The starting design was an antibody Fv modeled against the protein component of ribonuclease P from Haemophilus influenzae.

Target: MVKLNFSRELRLLTPIQFKNVFEQPFRASTPEITILARKNNLEHPRLGLTVAKKHLKRAHERNRIKRLVRESFRLSQHRLPAYDFVFVAKNGIGKLDNSAFAQILEKLWQRHIRLAQKS

Starting design: VH: EVQLVESGGVLVKPGGSLKLSCAASGFTFSFFYMSWVRQTPEKRLEWVATITRSGNKKYYTDDVKGRFTVSRDNARNNLFLQMSHLRSEDTGIYYCSRALSIHFIDFWGRGTTLTVSS VL: DIQMTQSPTSLSVSVGETVTITCRISENVDNIVAWYQQKEGKSPQLLVYAAKYLADGVPSRFSGSGSGTQYSLKINSLQSEDFGNYYCQHSYSYPFTFGGGTKVEIK

The predicted pose of the binder on its target:
Amino acid sequence: MVKLNFSRELRLLTPIQFKNVFEQPFRASTPEITILARKNNLEHPRLGLTVAKKHLKRAHERNRIKRLVRESFRLSQHRLPAYDFVFVAKNGIGKLDNSAFAQILEKLWQRHIRLAQKS
Amino acid sequence: EVQLVESGGVLVKPGGSLKLSCAASGFTFSFFYMSWVRQTPEKRLEWVATITRSGNKKYYTDDVKGRFTVSRDNARNNLFLQMSHLRSEDTGIYYCSRALSIHFIDFWGRGTTLTVSS
Amino acid sequence: DIQMTQSPTSLSVSVGETVTITCRISENVDNIVAWYQQKEGKSPQLLVYAAKYLADGVPSRFSGSGSGTQYSLKINSLQSEDFGNYYCQHSYSYPFTFGGGTKVEIK
């Protein structure tokens, strides 16, 4: 049965899970955002988020970014490969409005899909 | 380049058994979900079976449950469909297919034709 | 089982015309819909996945749209190579099912 919720099983929760992705990731980037990916041994994708205070000092802005990424992932989960994805916020991310942010996320998801199809 | 080459389709009498094979090349086979989809003589497409990347879960359309078994050999890049108790309704072209997620087939093989007739 | 009703069953059109094919589905499938093209004598090929995303290499004259229980495939300025059969599919829940197909013939 297919669901569009963002349950606990779809999350990267431990430092080891993040470290595994960082070691040898596929990468898709814009100046403001990097999404890293690495094949997992599961039957679904997972998402981890990093939004450092140095890039967004205010907590409500970090929470906005996290919400937007989680929503984009939740809606994309059934077309994404079974990879572990790590979202990495970079400088300039706070200047993006919601529409621009969504467009960038979509471009990065599509790039990862194409990379996986060619691997 | 991606290739999926099915084989094993022949003429079989009702009640018979047959094993279809699909040889995959040009991609990392174990990264992809694999499916069998058949096309009837009337050109209708019917999903038959899906197997997860590791092979730990298998899914079937209702009318083939108990008669068909999908399997994969990730070391040799092969997908299989073992069929038994074949019926005339099983006649068609059988396509091997791959997908990144369980949901969306992005490449179809050439097909192999099974005819079940007296 | 989720039923997929595809319309029209066939079309006869000239090069340059715009074609719309509709897939009505017996229940909400949350955009988990794909469109496939099958040219005569060939295997199906993915055109659109997740209702609206073009597969790699598919020309921009193709587009997918819809939500809930109704989805459409549109071909703007149809070309001679677009002749063939078109199928919608849901993969929302088991069993996965296809529409009955639409044959697009060049007039």

Binder residues carry H: (heavy chain) or L: (light chain), and target residues have no prefix. Numbering runs sequentially along each chain rather than following an antibody scheme. All structures here were computed, so every binding effect is a prediction, not a measurement.

CDR-H1 and CDR-H2 lay against the target's Lys39–Glu43 stretch, with CDR-H1 also reaching the C-terminal Ser119. CDR-H3 spanned His78–Pro81 and the helix carrying Ala116 and Gln117. The light chain met His78, Arg79 and the N-terminus.

## Design 1: H:Arg53

Owing to H:Arg53→Lys, the predicted complex weakened sharply. In CDR-H2, the arginine had hydrogen-bonded to Asn40 and the backbone of Leu42, despite the like charge of nearby Lys39. The variant could not be placed reliably, leaving the cause unclear.

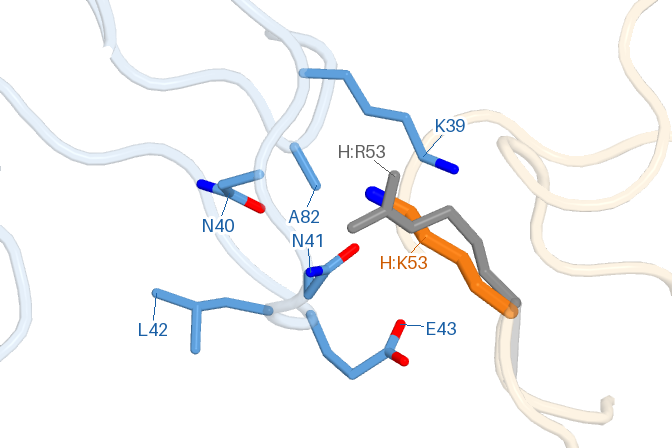
H:Arg53→Lys overlaid on the earlier pose near Lys39, Asn40 and Leu42, with the old side chain gray, the new one orange and target residues blue. These views use one predicted model apiece and draw its polar contacts as dashes; the text counts only contacts that most of the models share.

## Design 2: H:Phe31

Our model estimated that H:Phe31→Glu greatly diminished binding. This CDR-H1 ring had rested against Lys39 and Ser119, and no dependable pose emerged without it. Covering that surface may matter more than offering the lysine an opposite charge.

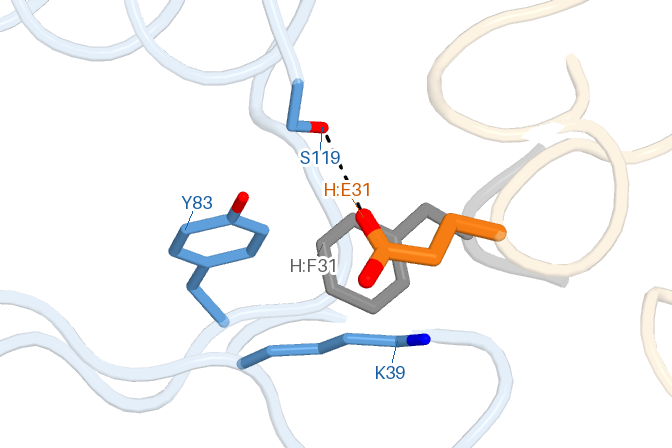
H:Phe31→Glu with Lys39, Tyr83 and Ser119.

## Design 3: H:Thr52 and H:Arg53

Where H:Thr52→Arg and H:Arg53→Gln were made together, predicted affinity fell steeply. The threonine had sat against Glu43, beside the arginine's hydrogen bonds. The new pose was uncertain, and neither change could be singled out.

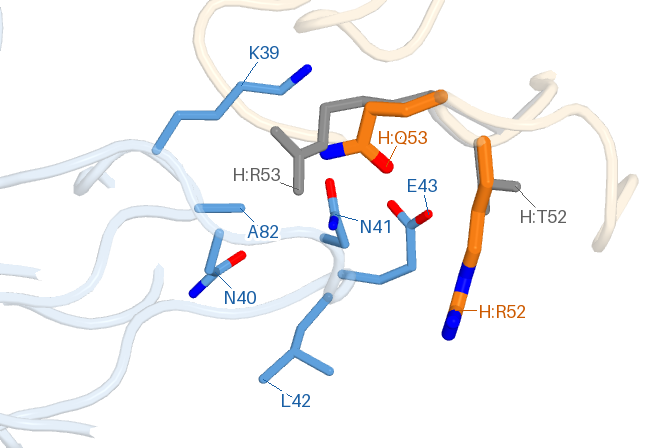
H:Thr52→Arg and H:Arg53→Gln overlaid on the earlier pose near Asn40, Leu42 and Glu43.

## Design 4: L:Tyr92

L:Tyr92→Phe yielded a binder predicted to be about equivalent to the starting design, which remained the lead. The CDR-L3 ring kept its contact with Val2 and also reached Met1, suggesting that the hydroxyl contributed little.

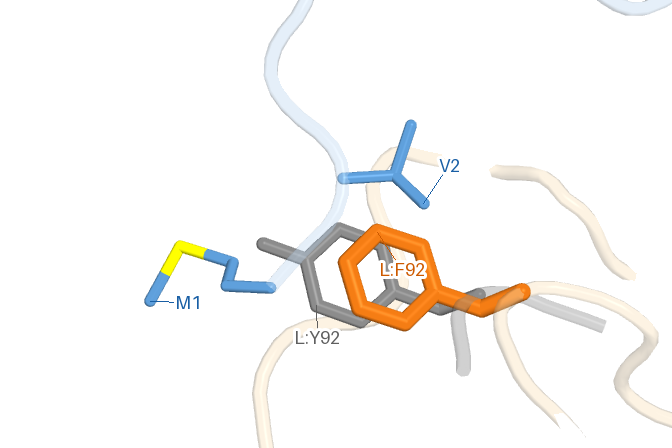
L:Tyr92→Phe with Met1 and Val2.

## Design 5: H:Tyr33

With H:Tyr33→Phe, predicted binding went up, and this became the current lead. The CDR-H1 tyrosine had hydrogen-bonded to Glu43's side chain and backbone. Phenylalanine gave up those bonds but lay against both Glu43 and Ala82.

Nearby, H:Phe31 reached Phe26, H:Arg53 met Ala82 and H:Tyr59 met Glu43, while losses included the H:Asp106 bond to Gln117. Better packing may have outweighed the missing hydrogen bonds.

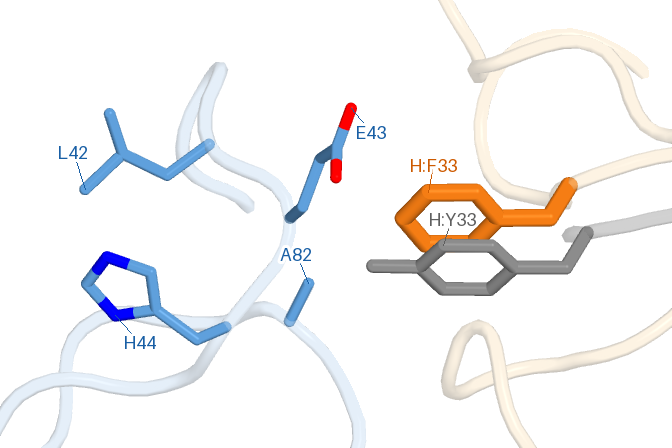
H:Tyr33→Phe with Glu43 and Ala82.

## Design 6: L:Tyr49

Owing to L:Tyr49→Trp, the modeled complex became far weaker. This framework tyrosine had lain against Arg79. The larger indole may not fit there, although the pose was too uncertain to tell.

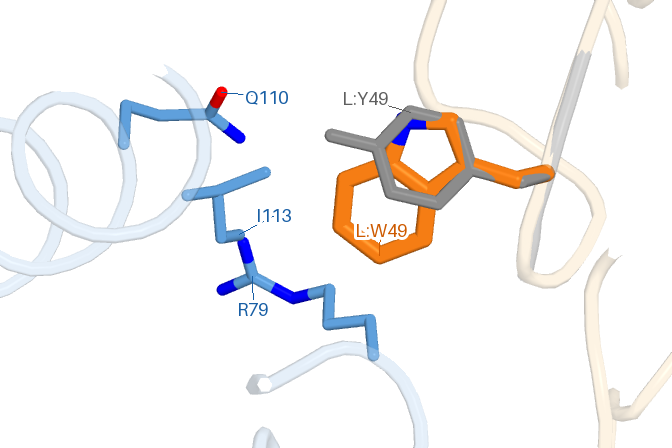
L:Tyr49→Trp overlaid on the earlier pose near Arg79, Gln110 and Ile113.

## Design 7: H:Leu100 and L:Ser93

Our model estimated that H:Leu100→Ala with L:Ser93→Phe cut binding severely. The CDR-H3 leucine had nestled among Pro81, Ala116 and Gln117, whereas alanine only grazed the site. The new CDR-L3 ring made fuller contact with Met1, but H:Thr28 lost a bond to Ser119's backbone. Lost leucine packing is a plausible cause, though it was not isolated.

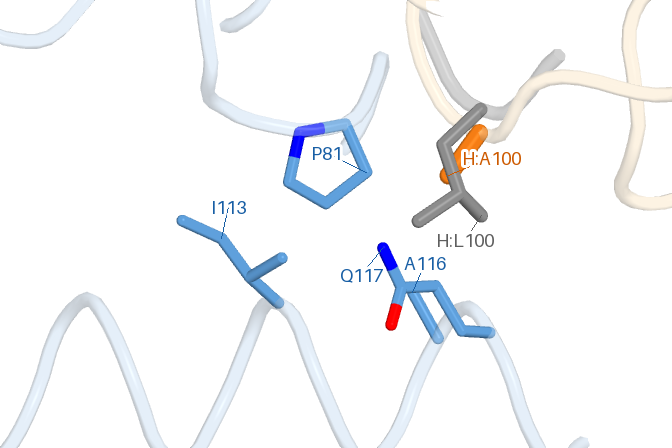
H:Leu100→Ala with Pro81, Ala116 and Gln117.

## Design 8: H:Arg98 and H:His103

Where H:Arg98→Leu and H:His103→Asp were combined, predicted affinity plunged. In CDR-H3, the arginine had bonded to Gln117's backbone, while the histidine had bonded to His78 and touched Val2. Leucine's side chain cannot hydrogen-bond and aspartate has no ring, so either could have contributed. No reliable pose was found.

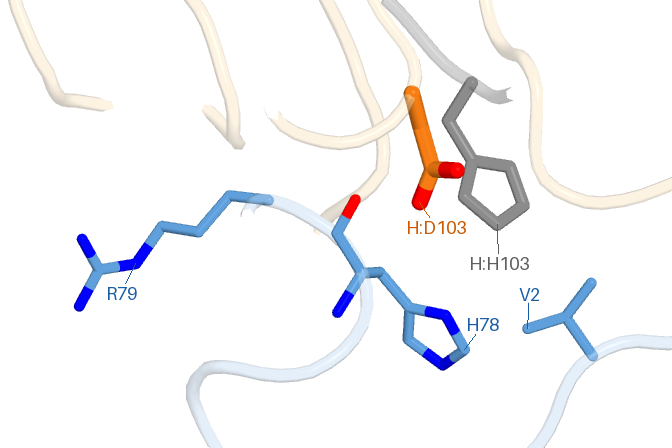
H:His103→Asp overlaid on the earlier pose near Val2, His78 and Arg79.

## Design 9: H:Phe33 and L:Tyr92

H:Phe33→Trp and L:Tyr92→Lys gave a binder predicted to roughly match the current lead, which was kept. Tryptophan hydrogen-bonded to Glu43 but lost Ala82, and lysine touched Met1 instead of Val2. H:Leu100 regained contact with Ile113, while H:Arg53 lost a bond to Asn40. Gains and losses may have canceled.

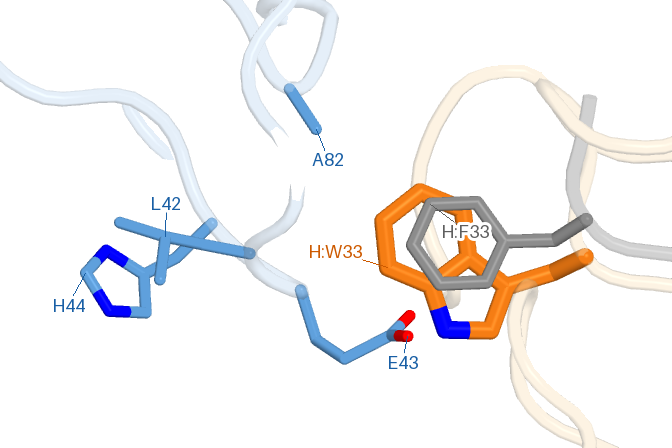
H:Phe33→Trp with Glu43 and Ala82.

## Design 10: H:Leu100 and H:Ser101

With H:Leu100→Phe and H:Ser101→Asp, predicted binding went far down. The leucine had fitted between Pro81 and the C-terminal helix, and the serine had bonded to His78's backbone. Phenylalanine might crowd the site, and aspartate's side chain cannot normally donate a hydrogen bond, but the uncertain pose confirmed neither idea.

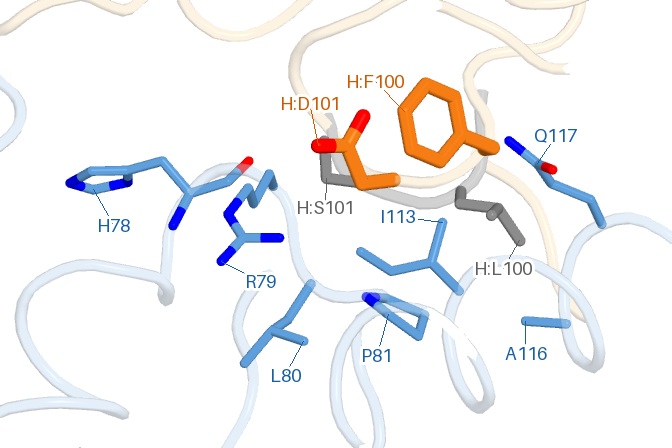
H:Leu100→Phe and H:Ser101→Asp overlaid on the earlier pose near His78, Pro81, Ala116 and Gln117.

## Design 11: H:Ser30

Owing to H:Ser30→Asp, the predicted complex strengthened, and the change joined H:Phe33 in the current lead. Both residues only brushed Lys39 from CDR-H1, while H:Ile102 gained contact with Glu43. A negative charge may suit this lysine-rich, arginine-rich target, but the direct contacts did not explain the gain.

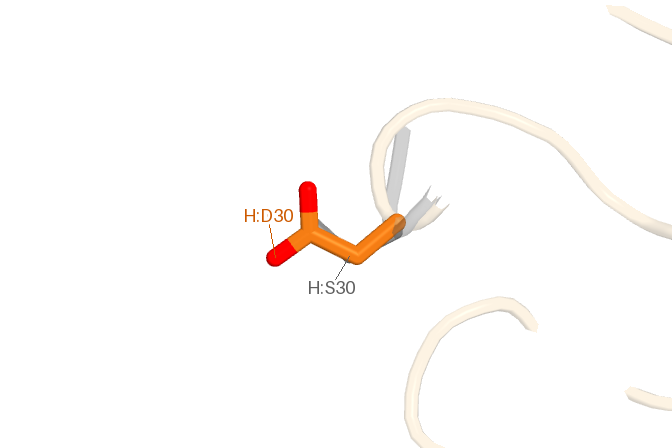
H:Ser30→Asp, with no target residue close enough to draw.

## Design 12: H:Arg53

Our model estimated that H:Arg53→Tyr diminished binding drastically. Arginine had bonded to the backbones of Asn40, Leu42 and Ala82. Tyrosine lay against Lys39 and Ala82 but kept only the Ala82 bond, and H:His103 lost its bond to His78. A rigid ring may be ill suited to reaching into the Asn40–Leu42 loop.

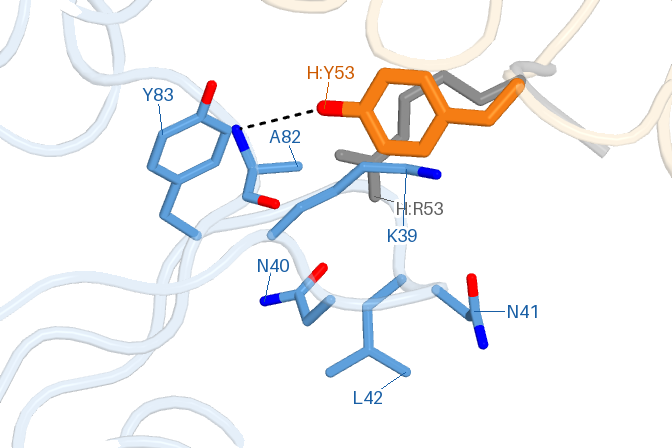
H:Arg53→Tyr with Lys39, Asn40, Leu42 and Ala82.

## Design 13: H:Arg53 and L:Asp30

Where H:Arg53→Lys and L:Asp30→Lys were made together, predicted affinity climbed, and both entered the current lead. H:Lys53 retained backbone bonds to Asn40 and Ala82. In CDR-L1, the aspartate had skimmed Val2, Lys3 and Leu4, while its replacement made no lasting contact. H:Phe31 gained Tyr83 and H:Leu100 formed a backbone-to-backbone bond with Ala82, though L:Tyr92 lost Met1.

H:Arg53→Lys alone had fared very poorly in the starting design. Either its light-chain partner or the intervening changes could account for the difference.

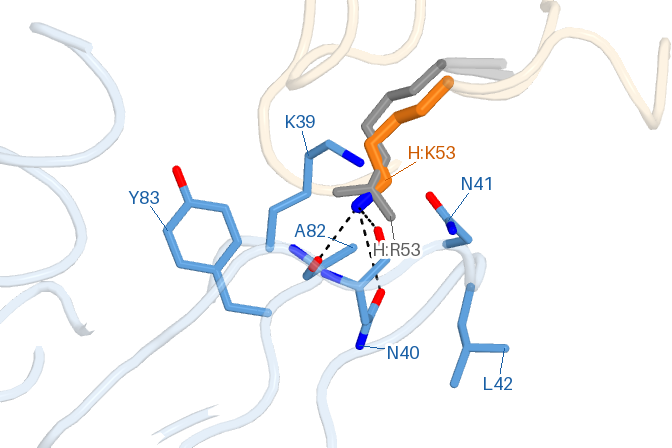
H:Arg53→Lys with Asn40, Leu42, Ala82 and Tyr83.

## Design 14: H:Phe104 and L:Tyr94

H:Phe104→Tyr and L:Tyr94→Phe yielded a binder predicted to be looser. The CDR-H3 ring kept Arg79 but lost His78, and the CDR-L3 ring lost its faint contact with Glu43. H:Phe31 also left Tyr83, and H:Ile102 left Glu43. New light-chain contacts with Gln110 and Met1 apparently did not compensate.

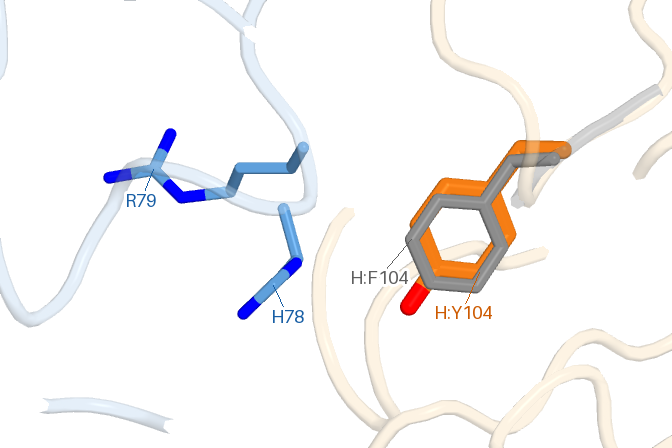
H:Phe104→Tyr with His78 and Arg79.

## Design 15: H:Phe32 and H:Ile102

With H:Phe32→Met and H:Ile102→Tyr, predicted binding dropped heavily. In CDR-H1, light contact with Ala116, Gln117 and Ser119 shrank to Ala116 alone, and the new CDR-H3 tyrosine lost isoleucine's contact with Glu43. Despite new hydrogen bonds elsewhere, H:Phe31 lost Phe26 and Ser119, and H:Phe33 lost Ala82. The pair may have unsettled these neighboring rings.

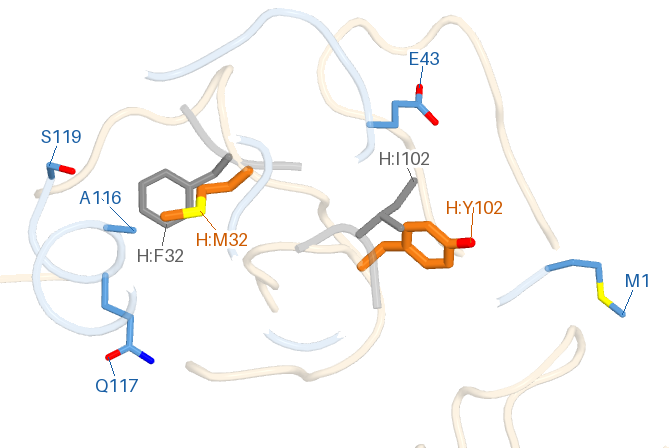
H:Phe32→Met and H:Ile102→Tyr with Glu43, Ala116, Gln117 and Ser119.

## Design 16: H:Lys53

After H:Lys53→Gln, the predicted complex held about as well as before, and the lead kept its lysine. Glutamine bonded to the backbone of Leu42 instead of Asn40 and Ala82, and H:Leu100 lost its Ala82 bond. In this background, a positive charge here seemed dispensable.

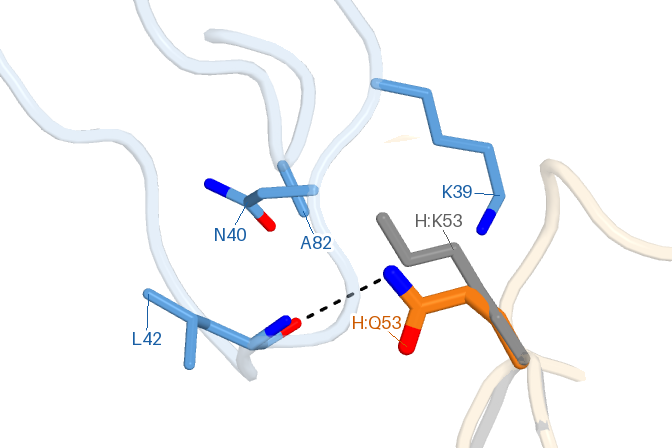
H:Lys53→Gln with Asn40, Leu42 and Ala82.

## Design 17: H:Phe33

Our model estimated that H:Phe33→Thr diminished binding. Where the ring had covered Glu43 and Ala82, threonine scarcely reached Glu43. H:Lys53 shifted toward Leu42 and Glu43, H:Lys57 lost its salt bridge to Glu43, and H:Phe31 left Phe26. The small side chain probably left this spot underfilled.

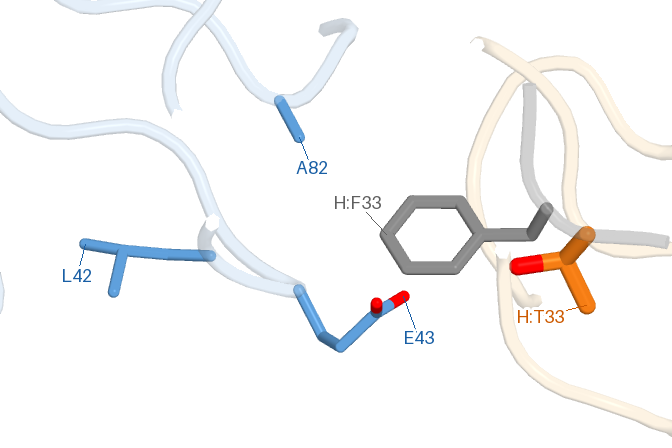
H:Phe33→Thr with Leu42, Glu43 and Ala82.

## What the predictions favor

Design 13 was the best overall, carrying H:Ser30→Asp, H:Tyr33→Phe, H:Arg53→Lys and L:Asp30→Lys. It was predicted to bind far better than the start, with a confidently modeled interface.

Final design: VH: EVQLVESGGVLVKPGGSLKLSCAASGFTFDFFFMSWVRQTPEKRLEWVATITKSGNKKYYTDDVKGRFTVSRDNARNNLFLQMSHLRSEDTGIYYCSRALSIHFIDFWGRGTTLTVSS VL: DIQMTQSPTSLSVSVGETVTITCRISENVKNIVAWYQQKEGKSPQLLVYAAKYLADGVPSRFSGSGSGTQYSLKINSLQSEDFGNYYCQHSYSYPFTFGGGTKVEIK

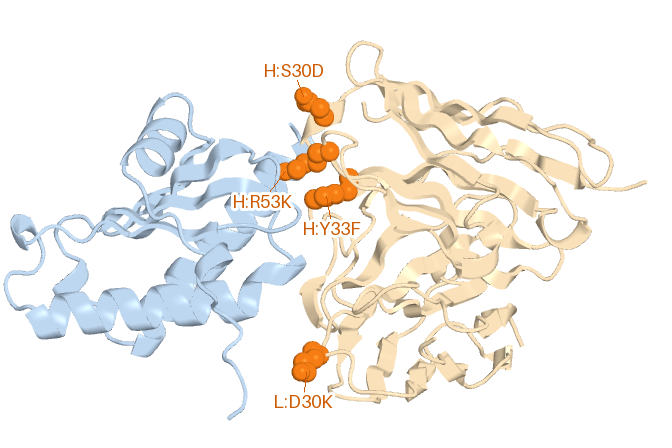
The final complex, with the target pale blue, the binder pale orange and the changed side chains as orange spheres.

The predictions favored aromatic packing in CDR-H1: H:Phe31 against Phe26, Lys39, Tyr83 and Ser119, and H:Phe33 over Glu43 and Ala82. Beside them, aspartate was preferred to serine at H:30. At H:53, a flexible hydrogen-bond donor suited the backbone around Asn40, although which one worked depended on the rest of the binder.

In the final model, H:Leu100 supplied a mid-sized hydrophobic side chain among Pro81, Ala116 and Gln117, and H:Arg98 bonded to Gln117's backbone. H:Ser101, H:His103, H:Phe104, L:Tyr49 and L:Tyr53 surrounded His78 and Arg79 with hydrogen bonds and rings. H:Lys57 and L:Asp56 formed salt bridges with Glu43 and Arg114, while L:92 appeared tolerant of change.

The predictions argued against glutamate at H:31, threonine at H:33, tyrosine at H:53 and tryptophan at L:49. They also favored leaving CDR-H3 intact, though its changes were only tested in pairs.